# A minibinder on the helical surface of a GDSL-type esterase/lipase

The surface covered by this binder belonged to a GDSL-type esterase/lipase family protein from Enterobacteriaceae. It was built mostly of helices, with loops at the margins, and mixed hydrophobic side chains with charged and polar ones. All structures and binding outcomes described here were predicted by computation, and none was measured.

The target sequence, which may be one domain of the protein: MKWIAKFTGISALIIVAAIYGYSVGKYEIFPYSVMYDLKKKISPSDGKIKRNPIYENKSSLYDTFTSKNDIVMFGDSYMEYGNWGDIFNMEISNRGIAGDDTLGMLARIDQAWKPNPKKVFIMAGINDIDKNIPSSVTIKNINDIALMLNQRGIEVYVNSVVYSGESQKKRNKYVTEINTKLKELSKHSGFTYINLNDVLAPSGVMLKSYSSDDTHLNSEGYKVWRDKLEPYMH

The starting minibinder, 73 residues long: LSEGYTVGQAIEHAELLLEIYMRLAKEKSKKVMEDALNSNVEVYSSFGDPEILEKVEEVKEALEAYLAELFGN

Backbone model:
Amino acid sequence: MKWIAKFTGISALIIVAAIYGYSVGKYEIFPYSVMYDLKKKISPSDGKIKRNPIYENKSSLYDTFTSKNDIVMFGDSYMEYGNWGDIFNMEISNRGIAGDDTLGMLARIDQAWKPNPKKVFIMAGINDIDKNIPSSVTIKNINDIALMLNQRGIEVYVNSVVYSGESQKKRNKYVTEINTKLKELSKHSGFTYINLNDVLAPSGVMLKSYSSDDTHLNSEGYKVWRDKLEPYMH
Amino acid sequence: LSEGYTVGQAIEHAELLLEIYMRLAKEKSKKVMEDALNSNVEVYSSFGDPEILEKVEEVKEALEAYLAELFGN
Repeated sequence: MKWIAKFTGISALIIVAAIYGYSVGKYEIFPYSVMYDLKKKISPSDGKIKRNPIYENKSSLYDTFTSKNDIVMFGDSYMEYGNWGDIFNMEISNRGIAGDDTLGMLARIDQAWKPNPKKVFIMAGINDIDKNIPSSVTIKNINDIALMLNQRGIEVYVNSVVYSGESQKKRNKYVTEINTKLKELSKHSGFTYINLNDVLAPSGVMLKSYSSDDTHLNSEGYKVWRDKLEPYMH
Repeated sequence: LSEGYTVGQAIEHAELLLEIYMRLAKEKSKKVMEDALNSNVEVYSSFGDPEILEKVEEVKEALEAYLAELFGN
């Protein structure tokens, strides 16, 4: 009994040590990840960046409830407010969150691939501008989103940031900075650039006919967007 | 740095990106994460601020070490 228990105890210790060594080597669990995991437990969240309540509630819905769809609309309020299923008479997964920026979109990028889509359409950047995030950071984050989706075999389409109307036109210099670079990046990056502003804002300021608040699109604005997206929807 | 964007915000954003990329690295290829790291280093280094540069080097080293352990290099 004591001799057999000693052999069994030694074997169990060897197995435990092997599991521990494998875990440390593969996941950096003890030297670094222990401190990182403890930080997450002390500041409990669902493993996501904590933001305002709208972001957290909407993000939790996207994490919890998902259907398989060929097309995902990923972005901020412009994406969230589109009733895409009605617009295209198709089943489309909406992953828009009002007020979201490109950092918040990176933090939840898995919500864009969970429906197993063939195509993801991105609209982002206006809230980065409102938060004084430099255009270089915004562009980098959008490009990183596109790279991560492409790695999963997803076709990525990046919409231009929409120019704001007259009352918000101080944004528009930064809209130009972002869109100029996004268009250039699309020549060597894994995304297609879609310009909305040739119709919505031909003079560099969104026309009054497309918005009642100089920011968000009305039905006429979404018709323009529909027509721009239509070549890619099949 | 730029109009209304502070050194403190840049440091906070770099730290948040580290947390995001460490979580995502478990689901992504090593090359995709390395490409994302390199673009972050370029962007945040371009601000020319010594405190940001120090944070960016810290983030780079932490993520490179994590990727090496995660992918067996």

Each mutant carried a single swap in the binder and was compared with the parent, meaning the best design up to that point.

## Helix 1 beside the target's D110

The R23E change was predicted to hurt binding severely. In the parent, R23 on the binder's first helix formed a salt bridge with the target's D110, hydrogen-bonded to the backbone of G47 and A107, and rested against G47, although it also lay near the positive K48. With glutamate, the binder could not be placed reliably on the target. Reversing the charge probably removed those hydrogen bonds and turned attraction to D110 into repulsion.

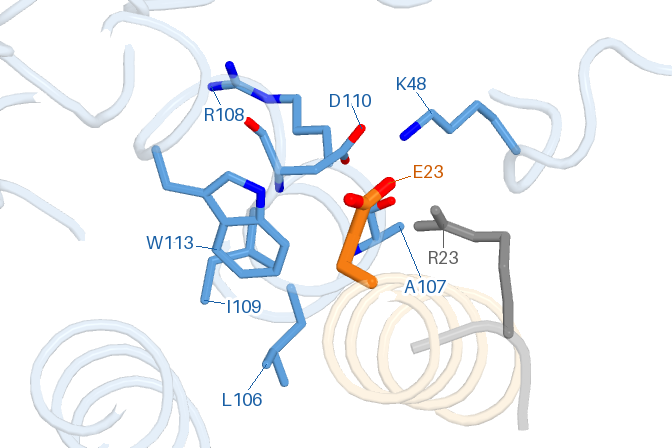
The R23E swap near target residues K48, A107 and D110, with the old side chain in gray, the new one in orange and the target's residues in blue. Each close-up shows one of several predicted models, with close polar atoms joined by dashes; the text counts only contacts that most of the models share.

With R23L, binding was expected to fall far below the parent's. Again no dependable pose emerged. Leucine would not repel the target's D110, but neither could it supply arginine's salt bridge or side-chain hydrogen bonds. Together, the two swaps suggested that these polar contacts mattered and that hydrophobic bulk could not replace them, so R23 stayed.

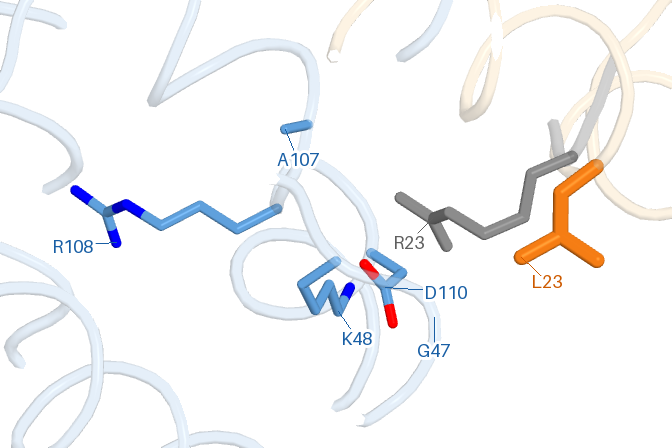
The R23L swap with target residues G47, A107 and D110.

## Helix 3 at the margin

For Y66F, the computed call was weaker binding than the parent's. Y66, on the binder's third helix, had no consistent contact with the target, and the mutant's placement was uncertain. Phenylalanine lacks only tyrosine's hydroxyl group, and the contacts did not explain why that loss mattered.

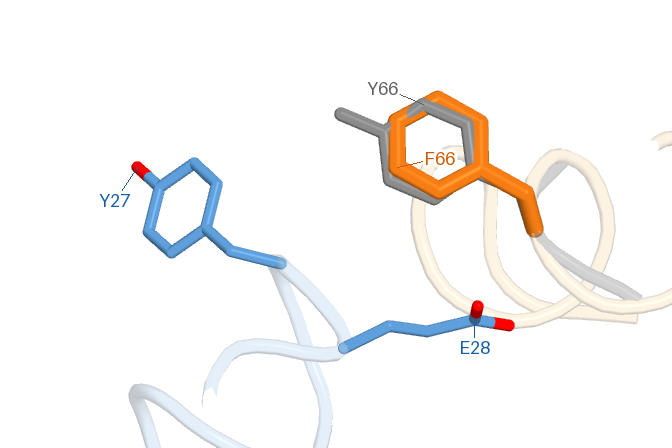
The Y66F swap with target residues Y27 and E28.

The modelled interface of Y66N was likely far worse than the parent's. This swap replaced the aromatic ring with a small amide and left the binding pose unresolved. With no stable target contact to lose, the cost may have arisen within the binder, since asparagine fills less space and is generally a poor helix former. Y66 was retained.

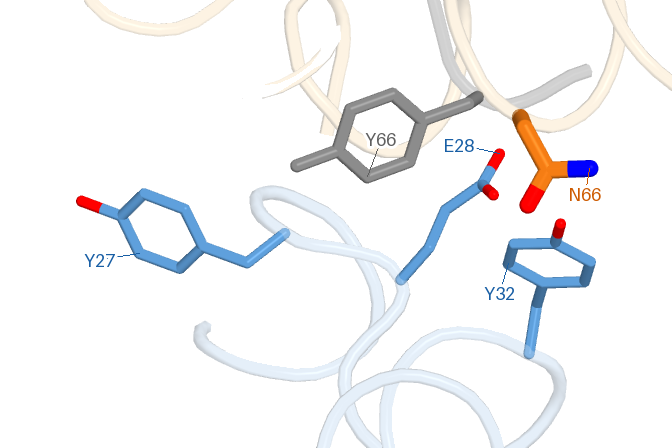
The Y66N swap with target residues Y27, E28 and Y32.

The E69Q substitution was about neutral for predicted affinity. E69, further along helix 3, only grazed the target's K26, and glutamine found no lasting partner. Removing the charge from so lightly engaged a position seemed to matter little, and the starting design remained the parent.

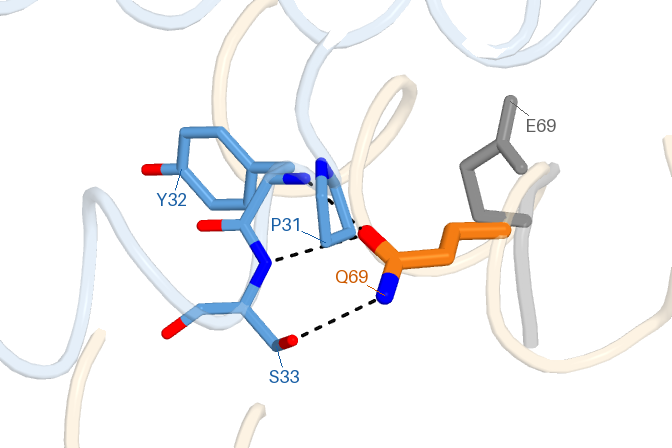
The E69Q swap with target residues P31, Y32 and S33.

## The helices in and around the central patch

L17T appeared in the prediction to help binding. L17 on helix 1 had packed against the target's L103, whereas threonine only brushed L103 and K140. The binder's Y21 also lost its packing against the target's L106. Reduced contact did not explain a gain, though a smaller, partly polar side chain may have suited a spot between a leucine and a lysine. L17T was carried forward.

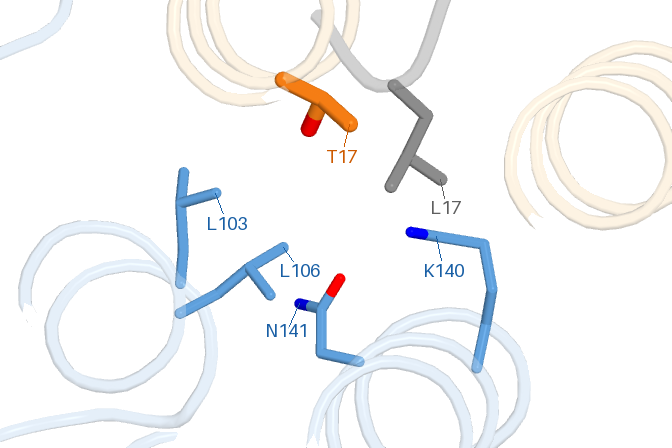
The L17T swap with target residues L103, L106, K140 and N141.

The S39E change was predicted to hurt binding badly. In the new parent, S39 on helix 2 made only glancing contact with the target's K140. Glutamate packed against K140 and hydrogen-bonded to N143, but it also brought its negative charge close to the target's D144. That repulsion, perhaps with the cost of partly burying a carboxylate, plausibly outweighed the added contacts. Serine was kept.

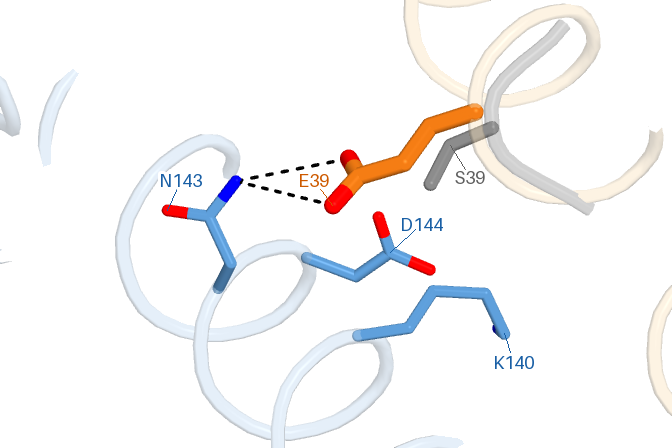
The S39E swap with target residues K140, N143 and D144.

Once Y66I was introduced, binding was expected to drop far below that of the parent. The helix 3 tyrosine still had no persistent target partner, and the isoleucine mutant could not be positioned with confidence. An aromatic, a polar and an aliphatic replacement had now all fared worse. Tyrosine may have supported the binder's own structure, but the contacts left the reason open, and the parent was unchanged.

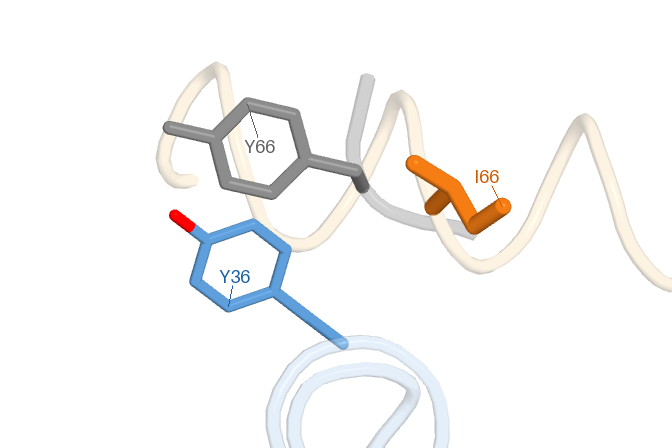
The Y66I swap with target residue Y36.

For D35K, the computed call was improved binding over the parent. D35 on helix 2 had not engaged the target in any sustained way. Lysine reached the target's L147, and the binder's V32 gained packing against the same leucine. Lysine carries its charge at the end of a long hydrocarbon chain, which probably offered a hydrophobic surface that aspartate lacked. The parent became L17T/D35K.

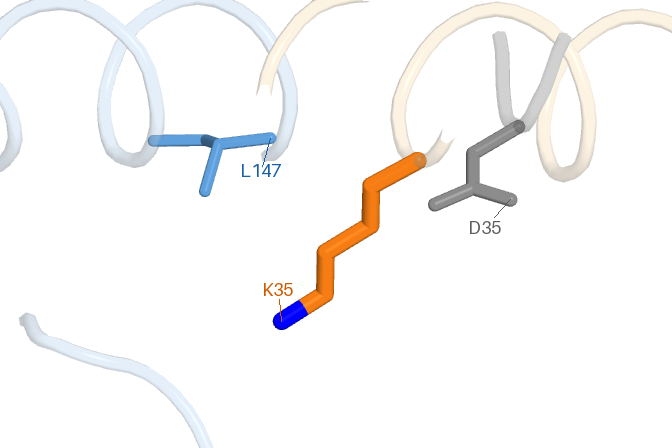
The D35K swap with target residue L147.

The modelled interface of H13E was likely much poorer than the parent's. H13 on helix 1 lay against the target's L103 and I133, and the mutant gave no trustworthy pose. A flat, largely uncharged ring can sit comfortably on such hydrophobic side chains, whereas a carboxylate would probably have lost water without finding a partner. The swap was dropped.

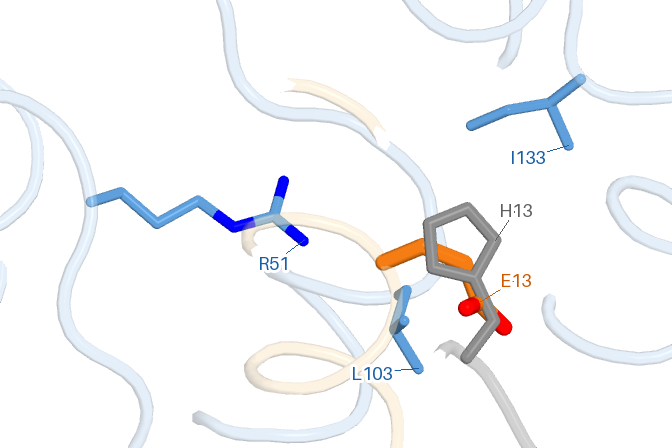
The H13E swap with target residues R51, L103 and I133.

The I20V substitution reduced predicted affinity. At this helix 1 position, isoleucine and valine both packed against the target's L106 and A107, so no lost partner accounted for the result. Valine is one carbon smaller and may have filled the same space less snugly. I20 stayed.

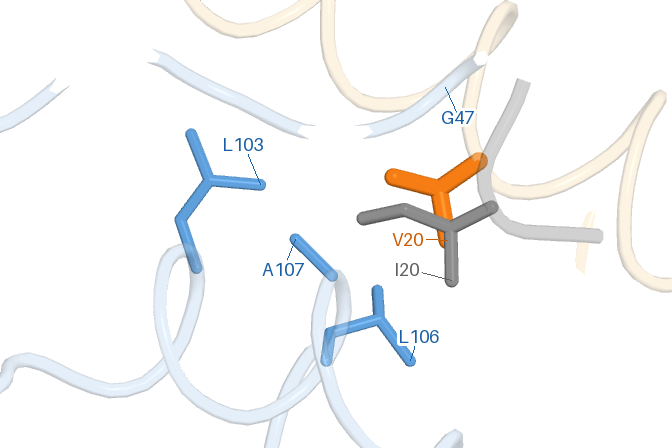
The I20V swap with target residues L103, L106 and A107.

## The loop between helices 1 and 2

K28N appeared in the prediction to help binding greatly. The binder's K28 had packed against the target's W113 and M148 and hydrogen-bonded to the M148 backbone, but its positive charge sat close to the target's R152. Asparagine lay against M148 and Q151 and formed hydrogen bonds with both Q151 and R152.

Other contacts changed with it. The binder's E27 traded its salt bridge with the target's R152 for a hydrogen bond from its own backbone, while the binder's E3 and I20 gained packing against the target's Y174 and L103, respectively. The likeliest reading was that a neutral amide turned a repelling neighbour into a partner and let the binder settle better. The parent became L17T/K28N/D35K.

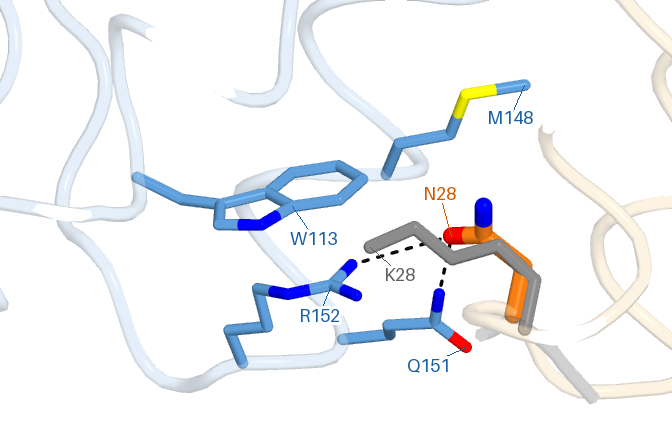
The K28N swap with target residues W113, M148, Q151 and R152.

## The N-terminal loop and the nearby part of helix 1

The E3D change was predicted to be roughly neutral for binding. E3, in the binder's N-terminal loop, formed a salt bridge with the target's K173 and both packed against and hydrogen-bonded to Y174. The shorter aspartate kept the Y174 contacts but lost the salt bridge, which suggested that this charge pair contributed little. The parent kept E3.

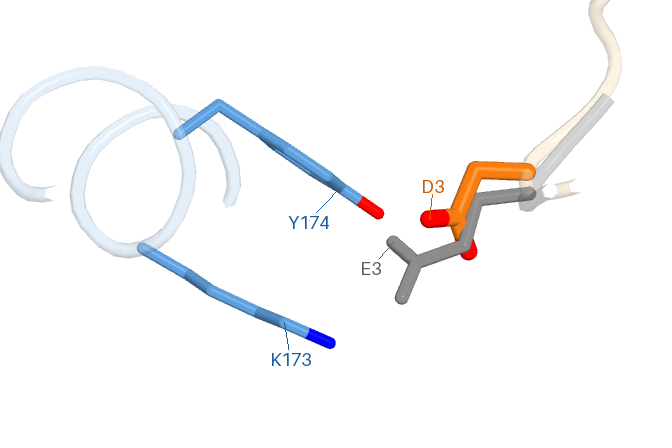
The E3D swap with target residues K173 and Y174.

With H13Y, binding was expected to decrease relative to the parent. Tyrosine still packed against the target's L103 and I133, but the binder shifted. Its S2 and L24 gained contact with the target's P134 and L106, respectively, while its E3 lost both the hydrogen bond and the packing with Y174. The larger ring may have fitted only by displacing the binder. Taken with H13E, this suggested a site sensitive to both size and charge, and histidine remained.

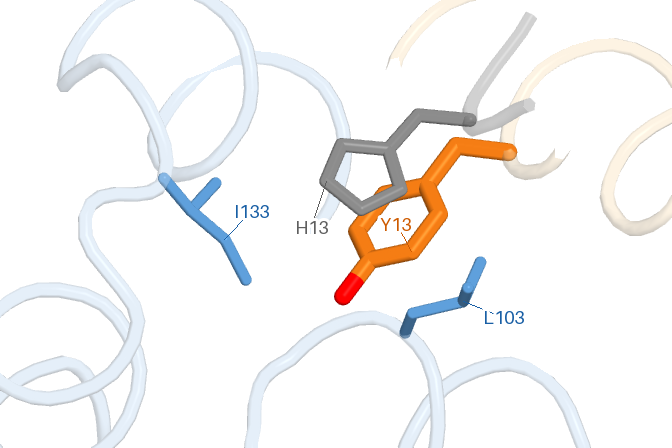
The H13Y swap with target residues L103 and I133.

For E3R, the computed call was binding about level with the parent's. Arginine gave up the salt bridge to the target's K173 and the hydrogen bond to Y174. It instead hydrogen-bonded to the target's backbone at I129, bonded through its own backbone to N132, and packed against N132 and Y174. The loop seemed able to find partners with either charge, and the swap was not adopted.

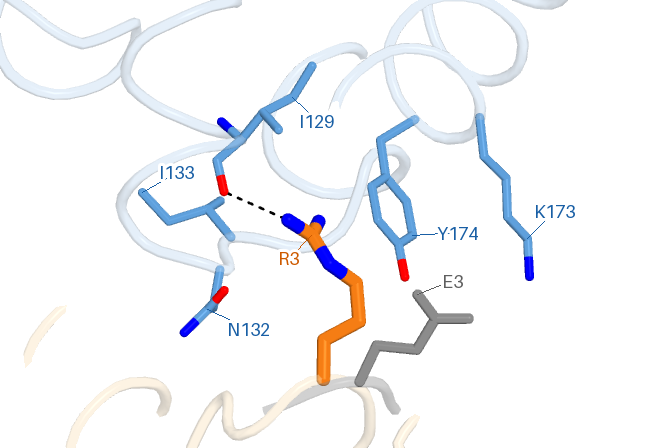
The E3R swap with target residues I129, N132, K173 and Y174.

## The interface as a whole

The best design was L17T/K28N/D35K, which had a confidently modelled interface and was predicted to bind far better than the start.

Its sequence: LSEGYTVGQAIEHAELTLEIYMRLAKENSKKVMEKALNSNVEVYSSFGDPEILEKVEEVKEALEAYLAELFGN

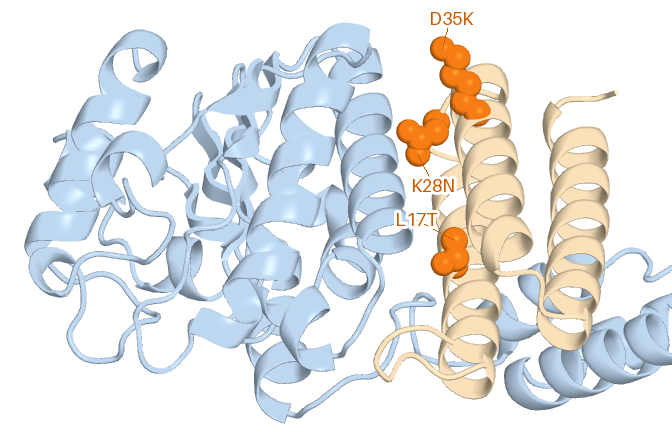
The final complex, with the target in pale blue, the binder in pale orange and the side chains changed by L17T/K28N/D35K as orange spheres.

Along the binder's helix 1, the predictions favored histidine at 13 against the target's L103 and I133, isoleucine at 20 against L103, L106 and A107, and arginine at 23 for D110 and the nearby backbone. They preferred threonine to leucine at binder position 17, a neutral amide at 28 facing the target's Q151 and R152, and a long lysine at 35 over its L147. The binder's Y5, Y21, L24, V43 and F47 also lined the modelled interface, although no swap tested them.

Tyrosine was favored at binder position 66, which touched the target's S33 in the final model, while positions 3 and 69 tolerated the swaps tried. The predictions argued against removing the binder's R23, shrinking I20, or making position 13 acidic or bulkier. They also favored keeping like charges apart at two sites, with no acid at binder position 39 beside the target's D144 and no lysine at 28 beside its R152.